# Side-chain swaps in a minibinder against SdpR

The target is the bacterial transcriptional repressor SdpR.

Target sequence: MNEVFKALSDPTRRRIIQLLGHGERTAGELAASFDMTKPSMSHHFAVLKEAGLIVSRREGQQIFYALNTTVMEDVLARIWDLFGGAESKGRSDT

Starting binder: QSPNELARLFAELSEVLAESIARSGPDDPEAVRLARDFASLARRFRRLVENNTFTEEEFDESREVHRALDEHAPALLRLLRVIRRRRRAAAQ

This is the structural model for those sequences.
Amino acid sequence: MNEVFKALSDPTRRRIIQLLGHGERTAGELAASFDMTKPSMSHHFAVLKEAGLIVSRREGQQIFYALNTTVMEDVLARIWDLFGGAESKGRSDT
Amino acid sequence: QSPNELARLFAELSEVLAESIARSGPDDPEAVRLARDFASLARRFRRLVENNTFTEEEFDESREVHRALDEHAPALLRLLRVIRRRRRAAAQ
Repeated sequence: MNEVFKALSDPTRRRIIQLLGHGERTAGELAASFDMTKPSMSHHFAVLKEAGLIVSRREGQQIFYALNTTVMEDVLARIWDLFGGAESKGRSDT
Repeated sequence: QSPNELARLFAELSEVLAESIARSGPDDPEAVRLARDFASLARRFRRLVENNTFTEEEFDESREVHRALDEHAPALLRLLRVIRRRRRAAAQ
């Protein structure tokens, strides 16, 4: 979980996640959305993939990236737990 | 992670998941609406937290938004489970 928060601390990586919310994208399609070199984009993909936030598949010579919705669900639930699930302290505040 | 950073992530991730649900489950418009309503509540929550304002009205509003998110959370988790099942079935 700590690696996931570190991966999401970068605005470029958050934007990649936003784009993948609209569906699977190739590495080339994602790179075209940013004014960055392909090695710089590949670094961002690797960080997101290592954190488990995205998954990849090869189709011929292309690499497709998609959201890992299982990890995304866990991250969302964890963040909400930090706000509202701090059971006795957060809820006993009247 | 500060409360502002967590609120930002919560809102951004809620919006991402709402769009993902809209794409993967177009034949369930109620689920799409629920996900978008949840994301809208998360954005309101973020703005209240980021303003770092504690007038009584803003404090009451933040409690109202928090309660609304709690009420919607079980429905959102059910939606996410549906997406997970569909992805597992497609992988087999």

All structures and binding effects here are model predictions, and experiments might show something different.

1. The starting design is the first reference. Its L13, on helix 1, sits against the target's L8, M72, V75 and L76. L13P is predicted to weaken binding greatly, and the candidate has no reliable docked position. Proline probably disrupts the helix while also removing a leucine from this hydrophobic patch.

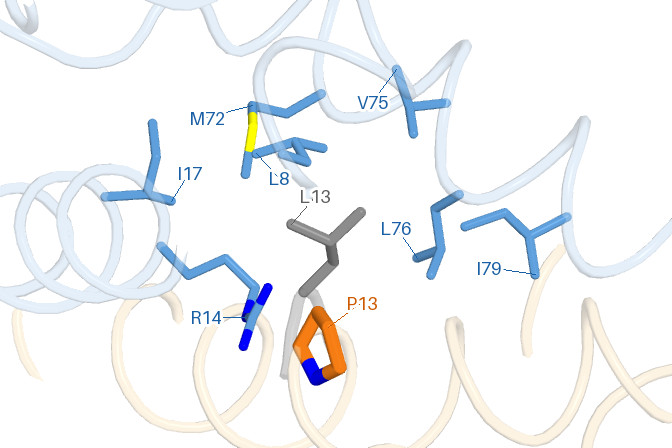
L13P laid onto the earlier design's pose near target L8, M72, V75 and L76, with the old side chain gray, the new one orange and target residues blue. Throughout, dashed lines are the polar contacts of just the one model drawn; the discussion ignores those that don't recur across predictions.

2. L80A shortens a leucine on binder helix 3 that rests on target E73. The predicted effect is strongly negative. Alanine only grazes E73, and the binder's distant L6 loses target I79, L82 and F83, suggesting that the leucine helps seat the whole binder.

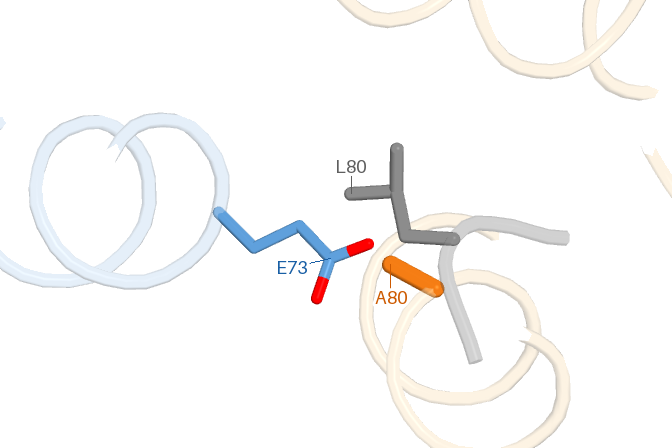
L80A beside target E73.

3. E12R reverses the charge of a helix 1 glutamate that forms a salt bridge with target R14. The modelled interaction gets much weaker, with no dependable binding mode. An attraction has likely become a repulsion, especially as the binder's R8 already lies near R14.

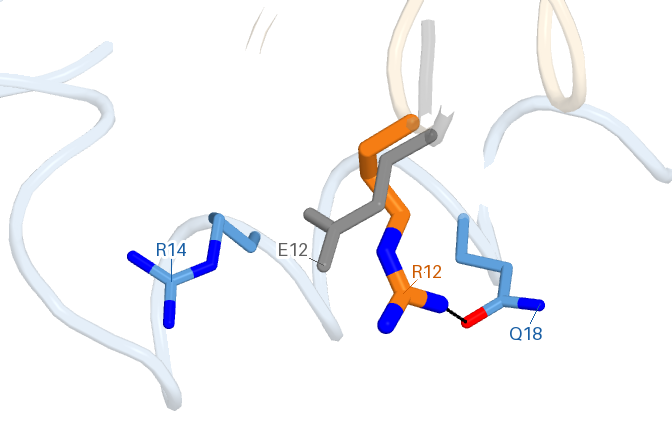
E12R with target R14 and Q18.

4. Binder S14, on helix 1, just brushes target L76. The swap S14Y comes out far behind in the prediction, and the complex cannot be placed with confidence. There may simply be no room for a ring here.

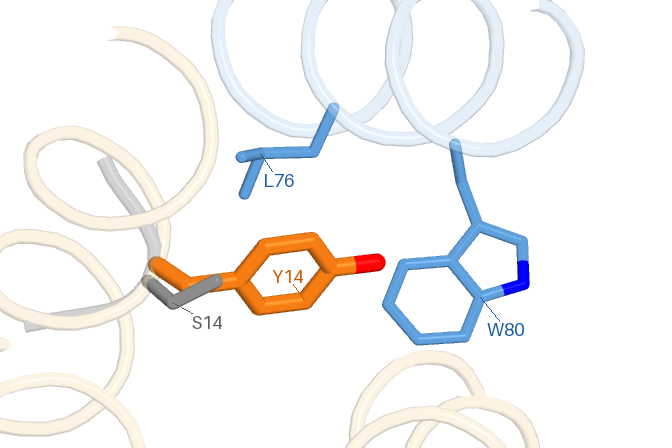
S14Y near target L76 and W80.

5. L6M changes a helix 1 leucine that nestles among target F5, I79, L82 and F83. It is predicted to be neutral, so the reference stands. Methionine keeps all but F5, while binder R87 leaves target T69. A flexible hydrophobic chain seems an adequate substitute.

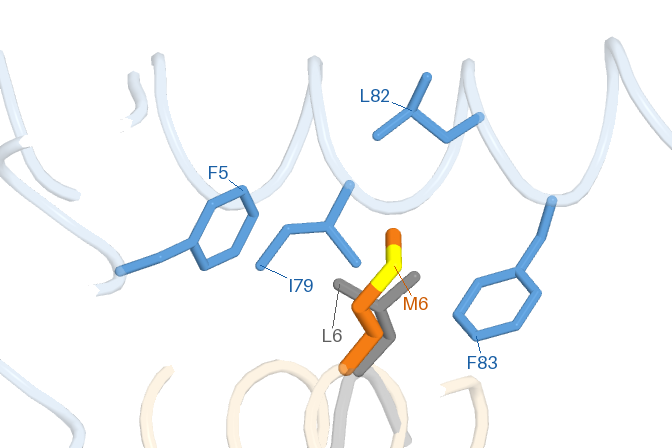
L6M among target F5, I79, L82 and F83.

6. L6E puts a carboxylate into that same patch of the target. This is predicted to weaken binding. Glutamate retains only F83, although binder L9 picks up target I79. Set beside methionine, the result suggests that this greasy surface needs a nonpolar partner.

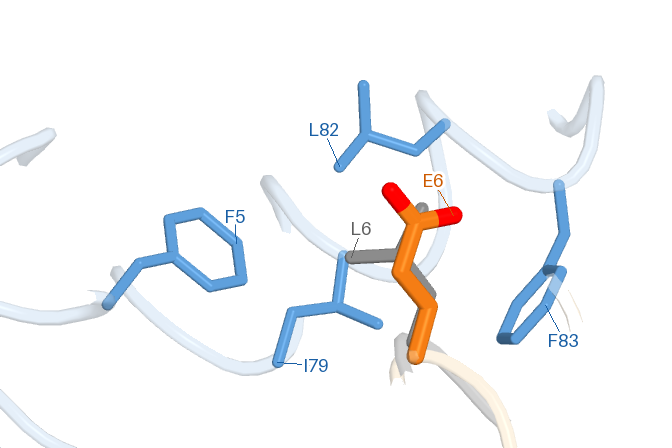
L6E with target F5, I79, L82 and F83.

7. The binder's own L76, on helix 3, has no consistent contact with the target. L76V is predicted to be deleterious. Valine makes no steady contact either, but binder L6 loses target L82 and F83, and binder R23 loses target G23. The effect is presumably indirect: a smaller, β-branched residue may support the helical bundle less well.

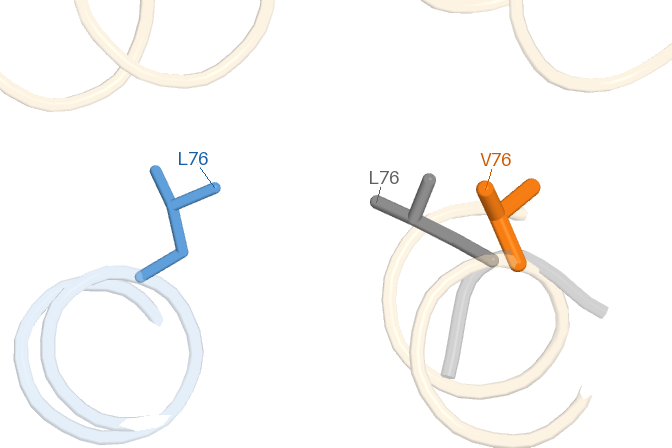
The binder swap L76V, shown with the target's L76.

8. E12D keeps the charge of the binder's partner for target R14 but shortens it by a methylene. The candidate comes out behind in the prediction. The salt bridge survives, yet the backbone hydrogen bond from binder S20 to target G21 goes, as does binder L6's contact with target I79. Helix 1 may have to shift for aspartate to reach.

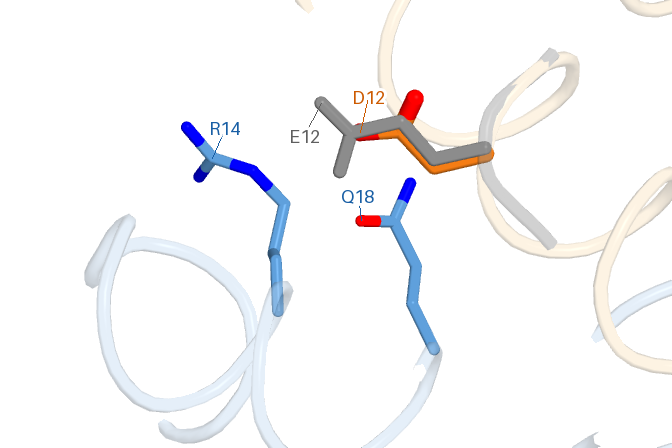
E12D with target R14 and Q18.

9. V16Q replaces a helix 1 valine lying against target I17, Q18, L67 and M72. The predicted effect is severely negative, and no convincing complex emerges. A longer, polar side chain probably fits badly in this largely hydrophobic recess.

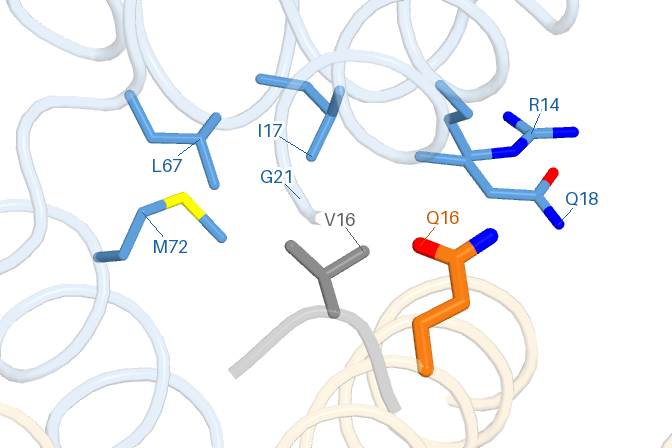
V16Q among target I17, Q18, L67 and M72.

10. Binder L77, on helix 3, makes no lasting contact with the target. L77F is predicted to strengthen binding and becomes the reference. The ring settles against target L76 and A77, while binder R84 gains target T70 and binder R87 loses target T69. Phenylalanine apparently reaches nonpolar surface that leucine leaves uncovered.

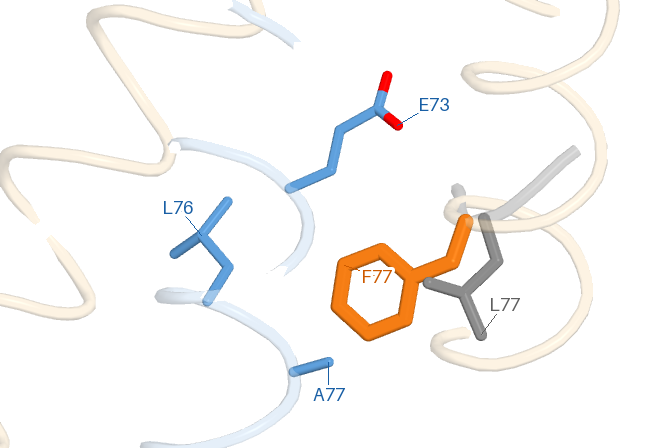
L77F beside target E73, L76 and A77.

11. On the L77F background, L69F enlarges a helix 3 leucine that leans on target W80. The modelled interaction gets weaker. Phenylalanine still touches W80, but binder D70 no longer packs against it, so the extra bulk may disturb the fit around the indole.

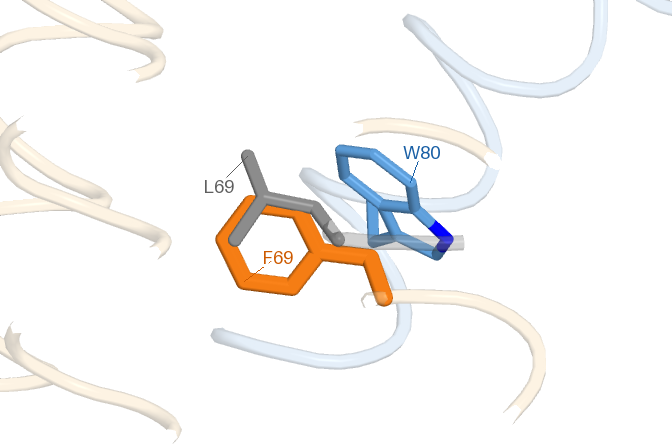
L69F against target W80.

12. S14W places an indole at the binder serine that skims target L76. It is predicted to be highly deleterious, leaving no trustworthy pose. Together with tyrosine, this points to a position too cramped for large aromatics.

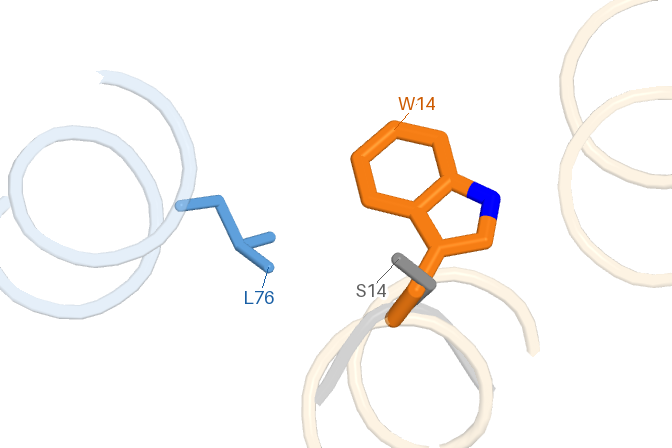
S14W near target L76.

13. L69T makes the binder leucine on target W80 smaller and more polar. The predicted effect is negative. Threonine keeps the W80 contact, while binder R23 loses target G23. Since phenylalanine also falls behind, leucine's size and shape probably matter more than merely touching the tryptophan.

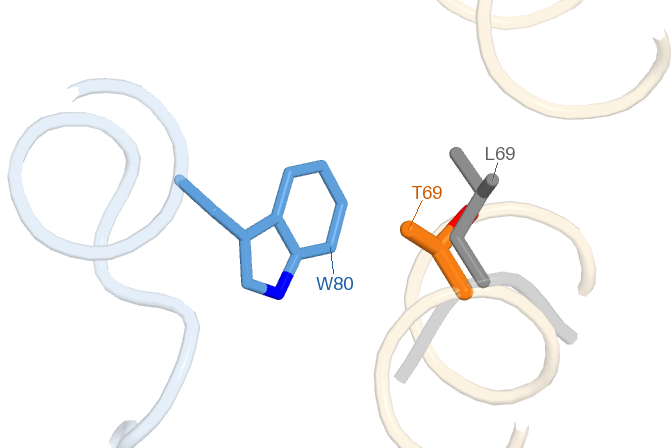
L69T against target W80.

14. Binder H72, on helix 3, has no persistent target contact. H72K comes out ahead in the prediction, making L77F + H72K the reference. Lysine also stays clear of the target, but a salt bridge appears between binder R81 and target E73. A change in helix stability or charge balance could be responsible, though the contacts do not establish a cause.

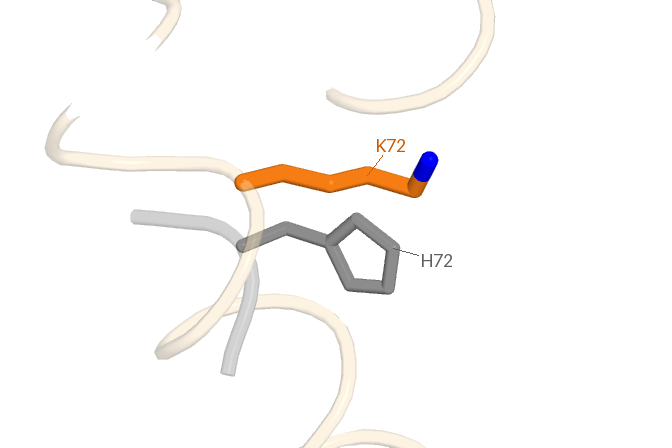
H72K, with no target residue close enough to be drawn.

15. A7L enlarges a helix 1 alanine that touches target F83 in the reference. The swap is predicted to weaken binding. Leucine keeps F83, but binder L6 loses target L82 and binder L17 loses target M72. The added volume may nudge helix 1 away from the surface.

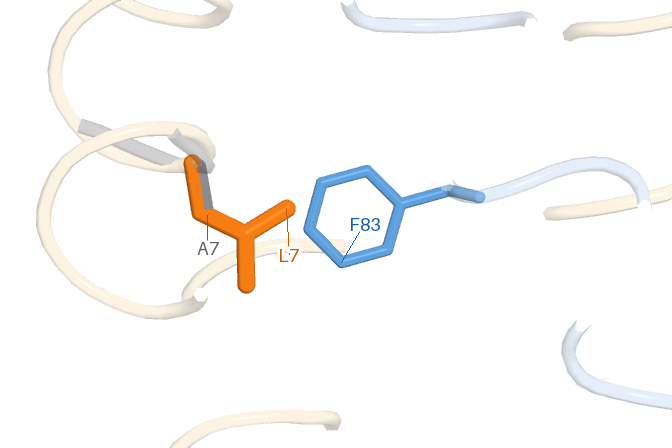
A7L beside target F83.

16. Binder L17, on helix 1, lies on target M72 and L76. With L17F, predicted binding is essentially unchanged, and the reference is kept. The ring adds target E73, but binder L13 loses target L76 and binder V16 loses target M72. The gain and the losses seem to cancel.

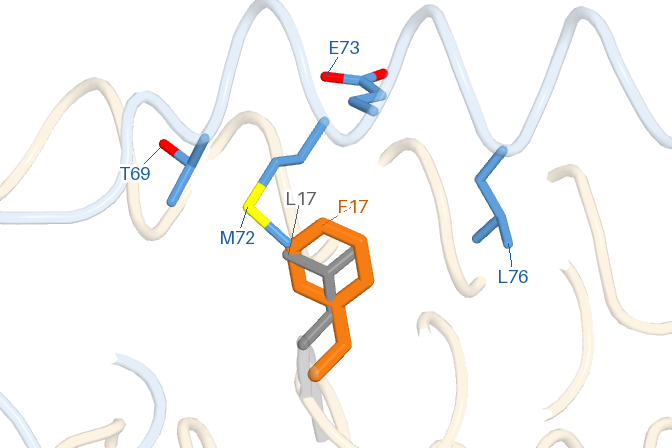
L17F with target T69, M72, E73 and L76.

17. L17Y offers a phenol in place of the same binder leucine on target M72 and L76. The modelled interaction gets weaker. Tyrosine keeps both, reaches target T69 and E73, and hydrogen-bonds to E73. Elsewhere, binder Q1 loses target F5, binder L6 loses target I79, and binder H66 loses its hydrogen bond to the target's F83 backbone. Because phenylalanine is tolerated, accommodating the hydroxyl probably costs more than its bond returns.

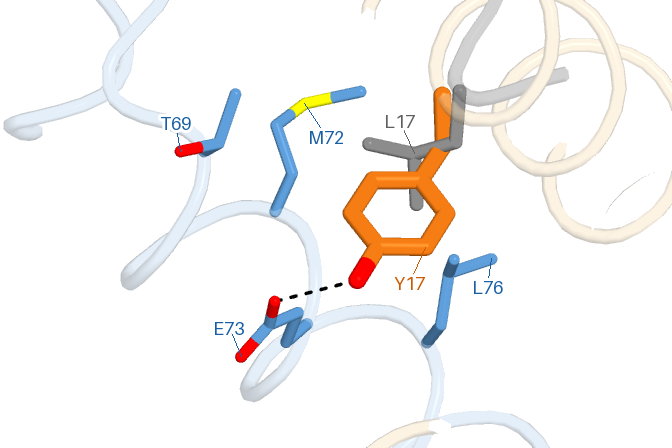
L17Y with target T69, M72, E73 and L76.

18. R23K changes a helix 1 arginine that touches target H22 and G23 and hydrogen-bonds to the H22 backbone. It is predicted to be neutral and is not carried forward. Lysine keeps only the packing on H22, and other contacts lapse, including the bridge from binder R81 to target E73. None of these losses appears decisive, which also cautions against crediting that bridge for the H72K gain.

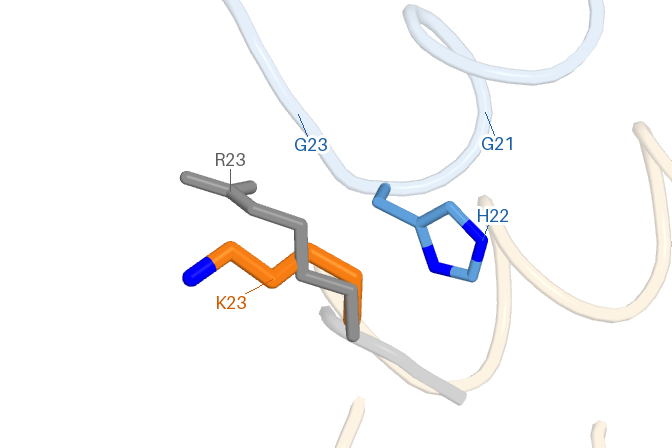
R23K beside target G21, H22 and G23.

The best design is L77F + H72K, which comes out far ahead of the start in the prediction and has a confidently modelled interface.

Final binder: QSPNELARLFAELSEVLAESIARSGPDDPEAVRLARDFASLARRFRRLVENNTFTEEEFDESREVHRALDEKAPALFRLLRVIRRRRRAAAQ

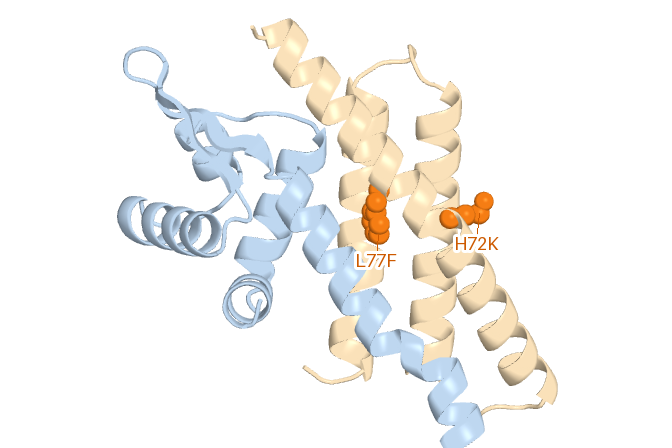
The whole final complex, with the target pale blue, the binder pale orange and the side chains that differ from the start as orange spheres.

Against SdpR, the predictions favor a snug hydrophobic face on binder helix 1. Position 6 takes leucine or methionine against target I79, L82 and F83. L13 covers target L8, M72, V75 and L76, and V16 fits against target I17, Q18 and M72. Position 17 accepts leucine or phenylalanine, while positions 7 and 14 do best staying small. Binder position 12 needs an acid for target R14, preferably glutamate, and position 23 tolerates arginine or lysine by target H22.

On binder helix 3, the predictions favor leucine at 69 against target W80, phenylalanine at 77 over target L76 and A77, and leucine at 80 beside target E73, with the binder's R81 and R84 supplying nearby positive charge. Binder K72 and L76 are also preferred, despite making no steady target contact.

The swaps to avoid, by these predictions, are proline at binder position 13, charged or polar residues at 6 and 16, arginine at 12, extra bulk at 7, 14 or 69, and smaller side chains at 69, 76 or 80. As tyrosine at 17 shows, a new hydrogen bond need not help when contacts elsewhere are given up.